Researcher: This site on RNA polymerase subunit sigma-24 from Erwinia typographi is mostly helical and crowded with arginine and lysine. A nanobody has to accommodate all that positive charge while finding surface to pack against.

The target sequence is: MPPLSDRQIREMLPHLQRFALWLTRNPHSAEDLVQSCLAKALGRWGGYRGEESLRAWLFAILYRQFIDGERRRKRYQRILGFFSGEEPVSESAETLAIADDTLRQFARLPADARALLLMVSVEGMSYQEAATALDIPIGTVMSRLSRARKQLHHHLEGQPSVALRRLK

The starting nanobody is: QVKLEESGGGLVQAGGSLRLSCAASGSIDSISRMGWFRQAPGKEREFVADIGTEDDDTYYADSVKGRFTIYRDNYKNTVYLQMNSLKPEDTAVYYCNAYDEDDYENYWGQGTQVTVSS

Predicted structure:
């Protein structure tokens, strides 16, 4: 297997940066996640067989690194007792400020929903590629995308869906 | 952490009905979806239906739409799958699934056999 080239990295980097930003909603955390992804990918490069696109392969690694980091962070927050998870959700506004209200609505979705919407609806990955990347059945991809799109529709129509549900 | 207890499987003639149930217990506060998968002999496990635990949003596989209905008990973390107009092709082990969105973990039941005779 030839080594992962500088050209391949340059071509993939914008895609990885966007995916990381959508997952973390924080530019600094996104940069750290991309670096962690690339480091892990270099260590696993001998195992890449080209059965999926390089982008799909890298997205799987990035998502796994994100999930591992989230599990570690939540475990530490429970130990510390006082650091609830209110940050970094509110501080991922820099790239979101470039986008219109639609990107802000995406940021309100759960992380797995954001991942699937990016993979399938923005990056054009197949349902099977997304299923492989997240290590879930393809029917789960379809179910979660359907739910994510319904949630986005509610946000775009200006309904305060969380507040309305709490009032009922 | 999360325990899923399934029931309601059995043998039924084609055209008949069964209701499966799955009760979730343990650390269930962050379970966001519950649902059903099935696996026939020699085949891969396939999605059947799921439901959101807060919004009751449902989704069905095309092969069961119109015949199966998933719903929840308002007071319990119990999910039901009403299976009507059963066909021999519905014969499988049915597995309850619960997804914890805080831990990104899937939990599975032990499975219950559904056999539809012609």
């Amino acid at each position: 297997m030839p080594p992962l080239s500088d050209r391949q990295i340059r071509e993939m980097l914008p895609h990885l940066q966007r995916f990381a930003l959508w997952l973390t909603r924080n530019p600094h955390s996104a940069e750290d996640l991309v670096q962690s992804c690339l480091a892990k990918a270099l260590g696993r490069w001998g195992g890449y067989r080209g059965e999926e696109s390089l982008r799909a392969w890298l997205f799987a690694i990035l998502y796994r690194q994100f999930i591992d980091g989230e599990r570690r962070r939540k475990r530490y927050q429970r130990i510390l007792g006082f650091f609830s998870g209110e940050e970094p959700v509110s501080e991922s506004a820099e790239t979101l400020a470039i986008a219109d209200d639609t990107l802000r609505q995406f940021a309100r979705l759960p992380a797995d929903a954001r991942a699937l919407l990016l993979m399938v609806s923005v990056e054009g990955m197949s349902y099977q590629e997304a299923a492989t990347a997240l290590d879930i059945p393809i029917g789960t991809v379809m179910s979660r995308l359907s739910r994510a799109r319904k949630q986005l529709h509610h946000h775009l129509e200006g309904q305060p869906s969380v507040a309305l549900r709490r009032l009922k | 952490q999360v325990k899923l207890e399934e029931s309601g499987g059995g043998l039924v003639q084609a055209g008949g009905s069964l209701r499966l149930s799955c009760a979730a217990s343990g650390s269930i506060d962050s379970i966001s979806r519950m649902g059903w998968f099935r696996q026939a002999p020699g085949k891969e496990r396939e999605f059947v239906a799921d439901i959101g635990t807060e919004d009751d949003d449902t989704y069905y596989a095309d092969s069961v739409k119109g015949r199966f209905t998933i719903y929840r008990d308002n007071y319990k973390n119990t999910v039901y799958l009403q299976m009507n107009s059963l066909k021999p092709e519905d014969t499988a082990v049915y597995y309850c699934n619960a997804y914890d969105e805080d831990d990104y973990e899937n939990y599975w039941g032990q499975g219950t056999q559904v056999t539809v005779s012609s």

Numbering runs sequentially along each chain, with no antibody scheme. What does the starting interface look like?

Modeller: The structures and binding outcomes are all predictions, with no measured affinities behind them. The binder's CDR2 and framework residues F37 and F47 cover the target from P137 to K150. CDR3 reaches target I67, E70, R71, K74, A111 and R144. Each trial is compared with the parent sequence, meaning the best design so far.

Researcher: Would Y59→W, in the binder's CDR2, be considered an affinity-maturing change?

Modeller: No, it is predicted to erode affinity severely. Y59 lies against target M142, S143 and S146, along one helix. With tryptophan, no reliable binding arrangement emerges. The larger double ring may not fit the space that tyrosine fills.

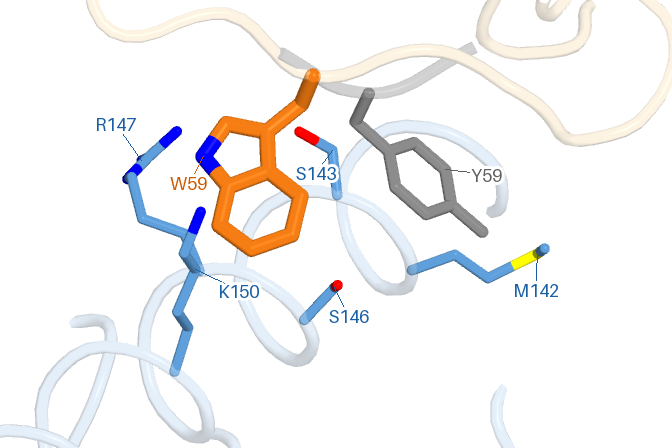
Y59→W near target M142, S143, S146, R147 and K150, with the old side chain gray, the new one orange and target residues blue. The close-ups each come from a single predicted structure, whose polar contacts are dashed; the text goes by what most predictions agree on, which may be fewer bonds.

Researcher: Should I expect D102→R, in CDR3, to leave binding intact or change it?

Modeller: Expect a change for the worse. Both residues hydrogen-bond to target K74 through the backbone, so that contact survives. The likely cost is bringing a positive side chain to an already positive surface.

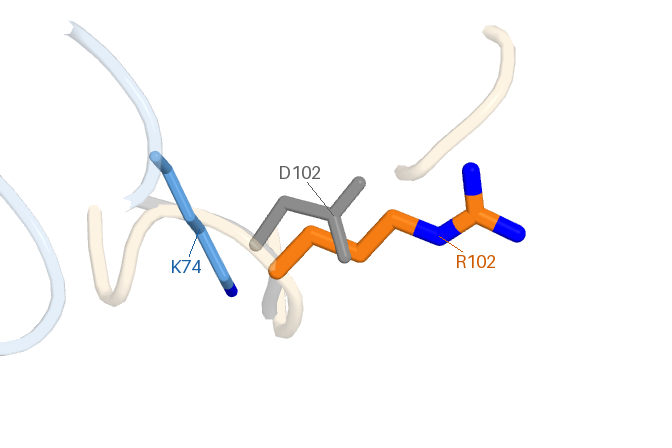
D102→R beside target K74.

Researcher: Assess whether the neighboring E101→D variant is likely to gain or lose affinity.

Modeller: It is predicted to lose affinity. The binder's E101 only grazes target K74 and P110, yet the shorter aspartate leaves the complex without a dependable placement. Such light contacts don't explain the loss.

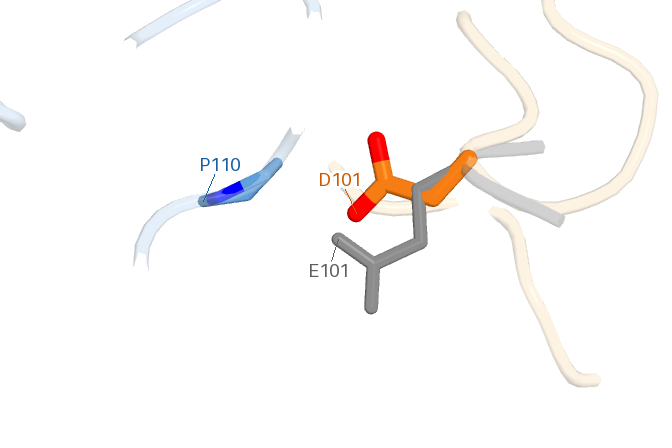
E101→D beside target P110.

Researcher: What's the binding verdict on D57→E, in CDR2?

Modeller: Unfavorable, with much weaker binding predicted. D57 forms a salt bridge with target K150, whereas the glutamate variant has no trustworthy bound structure. The charge is the same, so the extra methylene may put the carboxylate in the wrong place.

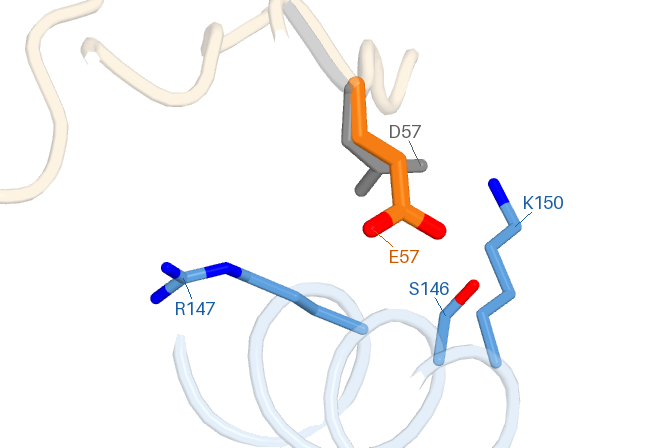
D57→E, with the variant laid onto the parent's pose, near target S146, R147 and K150.

Researcher: Would D102→N, in CDR3, count as affinity maturation?

Modeller: No, predicted affinity stays about flat, and the parent sequence is kept. Asparagine preserves the backbone hydrogen bond to target K74. Taken with the arginine result, this suggests that the position can spare its negative charge but dislikes a long, positive side chain.

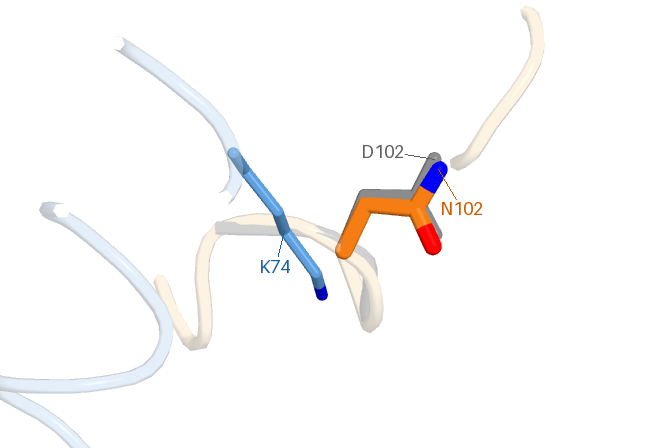
D102→N beside target K74.

Researcher: Should I expect D55→W, in CDR2, to preserve binding or alter it?

Modeller: Expect it to alter binding, much for the worse. D55 makes a salt bridge with target R147, and the tryptophan variant cannot be placed with confidence. The substitution removes charge and adds bulk, and either could be responsible. The binder's own R33 also sits near R147, so an acid here may offset that repulsion.

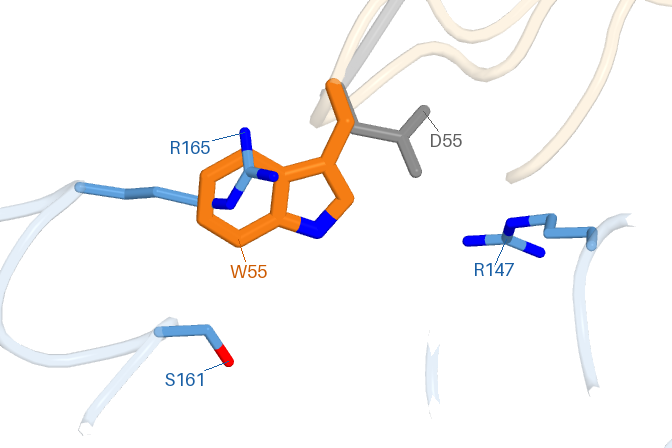
D55→W, with the variant laid onto the parent's pose, near target R147, S161 and R165.

Researcher: Is T58→W, also in CDR2, likely to gain or lose affinity?

Modeller: Likely to lose it, according to the prediction. Threonine and tryptophan both just brush target K150, so the large ring adds no real packing. Elsewhere, binder Y99 gains a hydrogen bond to target D112. These contacts leave the decline unexplained.

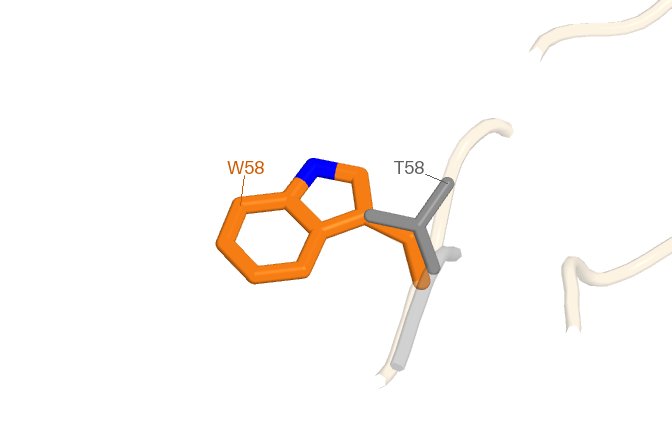
T58→W, with no target residue close enough to be drawn.

Researcher: What's the verdict on N106→D, in CDR3?

Modeller: Favorable, with stronger binding predicted, and this becomes the parent sequence. N106 has only glancing contact with target I136 and R144, while aspartate forms a salt bridge with R144. Adding charge with almost no change in shape plausibly makes use of an arginine already within reach. Binder Y99 also gains the hydrogen bond to target D112, and binder Y104 stops resting against target E70.

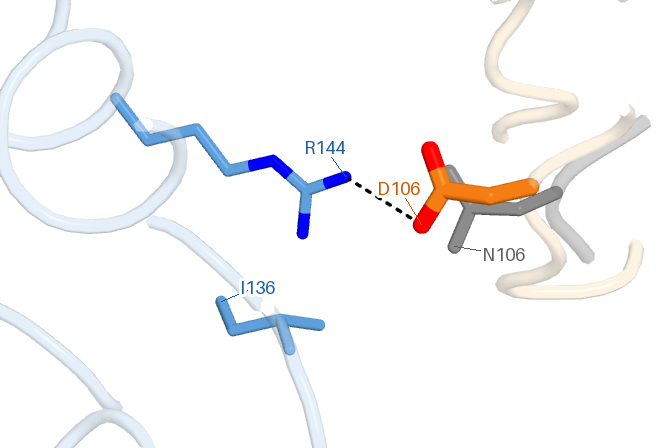
N106→D beside target I136 and R144.

Researcher: Would D103→M, in CDR3, be an affinity-maturing substitution?

Modeller: Yes, it is predicted to mature affinity, and it joins D106 in the parent sequence. Methionine keeps aspartate's backbone hydrogen bond to target R71 and adds packing against R71 and R78. The gain comes even though binder E105 loses its salt bridge to R71. Arginine has a hydrocarbon stem and a flat face, and a long, flexible, nonpolar side chain probably suits both.

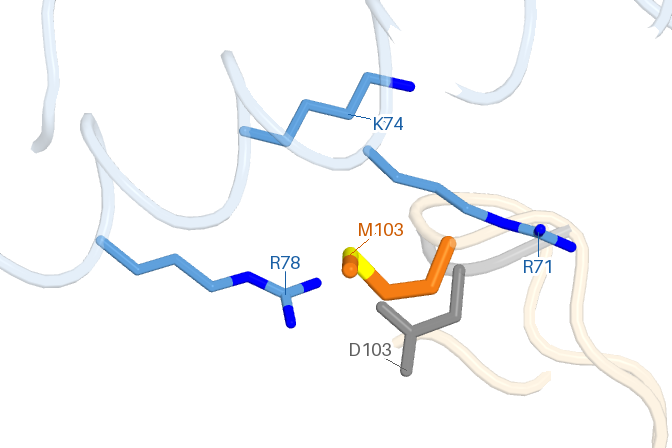
D103→M near target R71, K74 and R78.

Researcher: Should I expect M103→V to leave binding intact or change it?

Modeller: The prediction is a change for the worse. Valine retains the backbone bond to target R71 but loses the packing against R71 and R78. A new salt bridge between binder D57 and target R147 does not make up the difference. Being nonpolar seems insufficient here, as the short, branched valine lacks methionine's reach.

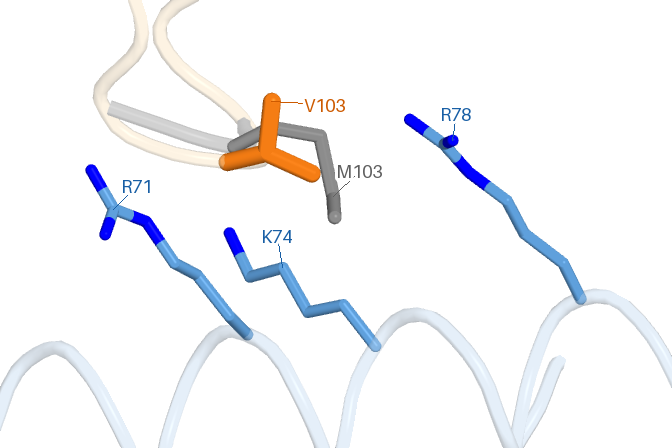
M103→V near target R71, K74 and R78.

Researcher: Assess the E101→S variant, in CDR3: a gain or a loss?

Modeller: Likely neither. Predicted affinity holds, and the parent sequence stays. Serine still skims target K74 but no longer meets P110. Elsewhere, binder Y104 settles against target D112, and the bridge from binder D106 to target R144 reappears, having lapsed in the parent. Position 101 seems not to need an acid, so aspartate's earlier loss may reflect an effect on loop shape.

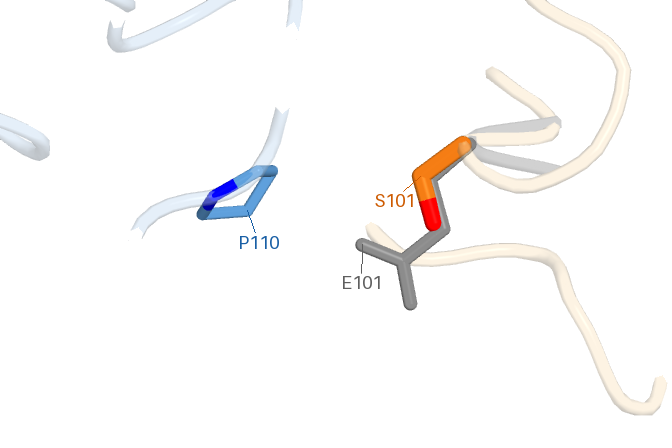
E101→S beside target P110.

Researcher: What's the binding verdict on Y99→D, in CDR3?

Modeller: Unfavorable, with far weaker binding predicted. Y99 lies against target D112 and R144 and hydrogen-bonds to D112. Aspartate gains a salt bridge with R144, but gives up the ring and puts a negative charge beside the negative D112. Contact with target R71 also changes, as binder M103 stops packing there and Y104 starts. The new bridge apparently cannot pay for the repulsion and lost packing.

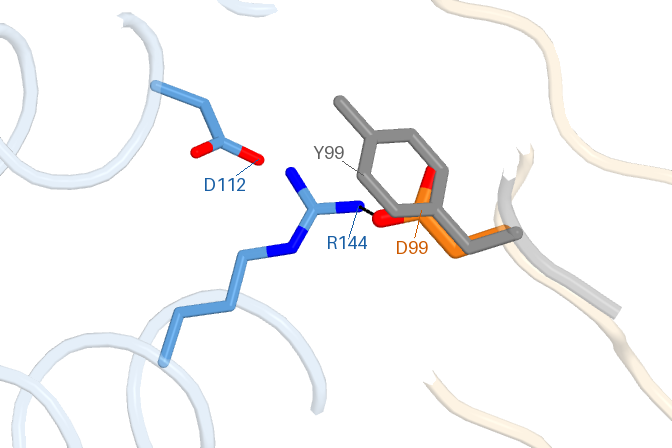
Y99→D beside target D112 and R144.

Researcher: Would the longer acid, Y99→E, mature affinity?

Modeller: No, it is predicted to erode affinity sharply. Glutamate likewise bridges to target R144 while sitting close to D112. The binder moves on the target, and its M103 again loses the packing against R71. Both acids fare badly, which suggests that a neutral ring with a hydroxyl better suits this spot of mixed charge.

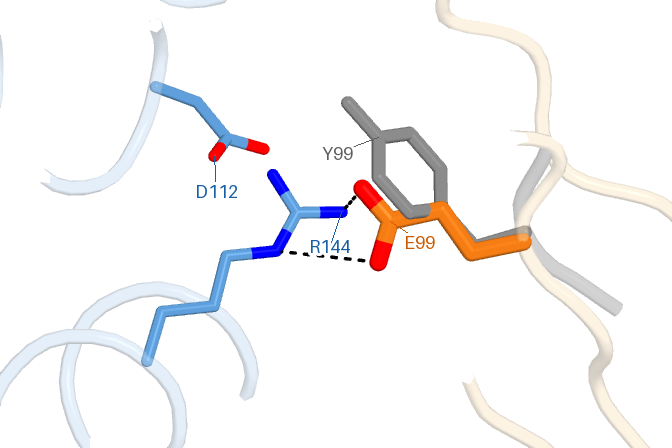
Y99→E beside target D112 and R144.

Researcher: Should I expect Y104→E, in CDR3, to leave binding as it is or change it?

Modeller: Expect a large change for the worse. Y104 nestles against target I67 and A111, and its backbone hydrogen-bonds to R71. With glutamate, the binder adopts another orientation, in which this residue only grazes target R78. The ring probably anchors CDR3 on a nonpolar patch that a carboxylate suits poorly.

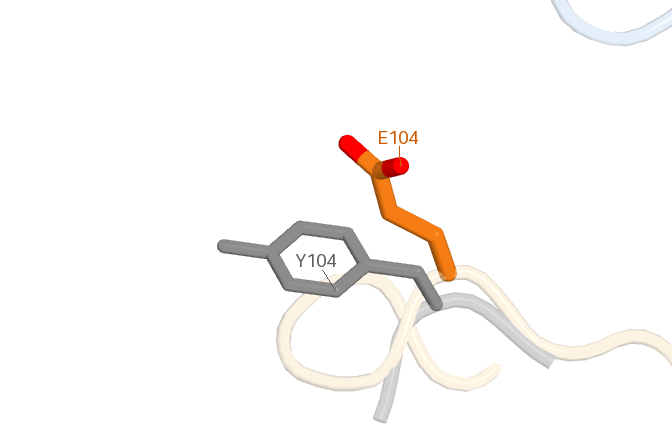
Y104→E, with the old binder laid onto the new pose and no target residue close enough to be drawn.

Researcher: Is Y59→G, in CDR2, likely to gain or lose affinity?

Modeller: It is predicted to lose a great deal. Glycine makes no lasting contact where tyrosine covers target M142, S143 and S146. Binder D50 also loses its hydrogen bond to S143, and binder D55 its salt bridge to R147. The ring may therefore steady the surrounding polar contacts. Together with the tryptophan result, this points to a narrow preference for size.

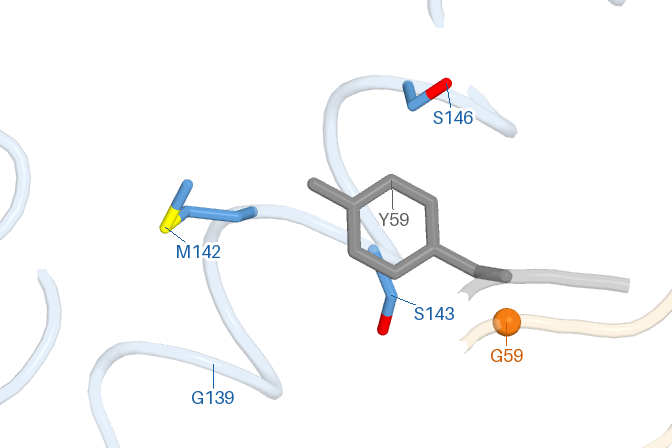
Y59→G near target G139, M142, S143 and S146.

Researcher: Which design comes out best overall?

Modeller: The one carrying N106→D and D103→M, which is predicted to bind far better than the start. Its modelled interface is moderately confident. It includes a salt bridge from binder D102 to target R78 but lacks the one from binder D106 to target R144, so the explanation for D106's benefit remains tentative.

Its sequence is: QVKLEESGGGLVQAGGSLRLSCAASGSIDSISRMGWFRQAPGKEREFVADIGTEDDDTYYADSVKGRFTIYRDNYKNTVYLQMNSLKPEDTAVYYCNAYDEDMYEDYWGQGTQVTVSS

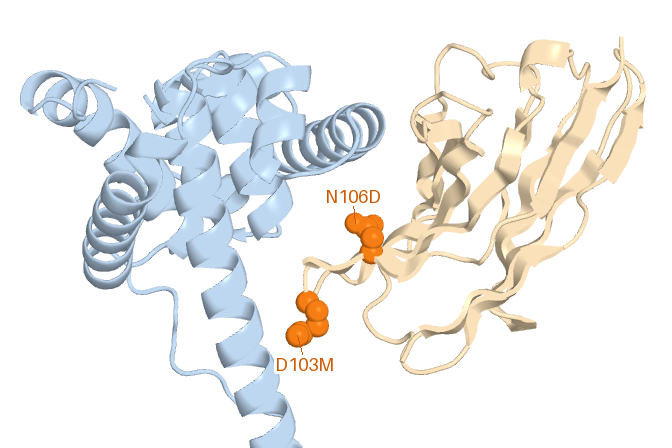
The whole final complex, with the target pale blue, the binder pale orange and the side chains that differ from the start shown as orange spheres.

Researcher: What does this target want from a binder?

Modeller: The predictions favor tyrosines to carry the packing: binder Y59 against target M142, S143 and S146, Y99 against D112 and R144, and Y104 against I67 and A111. They favor aspartate at binder 55 and 57, facing target R147 and K150, and at 106, near R144. Position 103 does best with methionine, long and nonpolar, against target R71 and R78. Binder F37, F47 and D50 also make contacts, though no trial tests them. Serine at 101 and asparagine at 102 are tolerated.

The predictions argue against tryptophan at 55, 58 or 59, glycine at 59, arginine at 102 and valine at 103. Even swapping one acid for the other is costly at 57 and 101. Although the site is strongly positive, avoid trading the tyrosines at 99 and 104 for acids: negative charge is favored where it meets a basic residue without displacing a well-packed ring.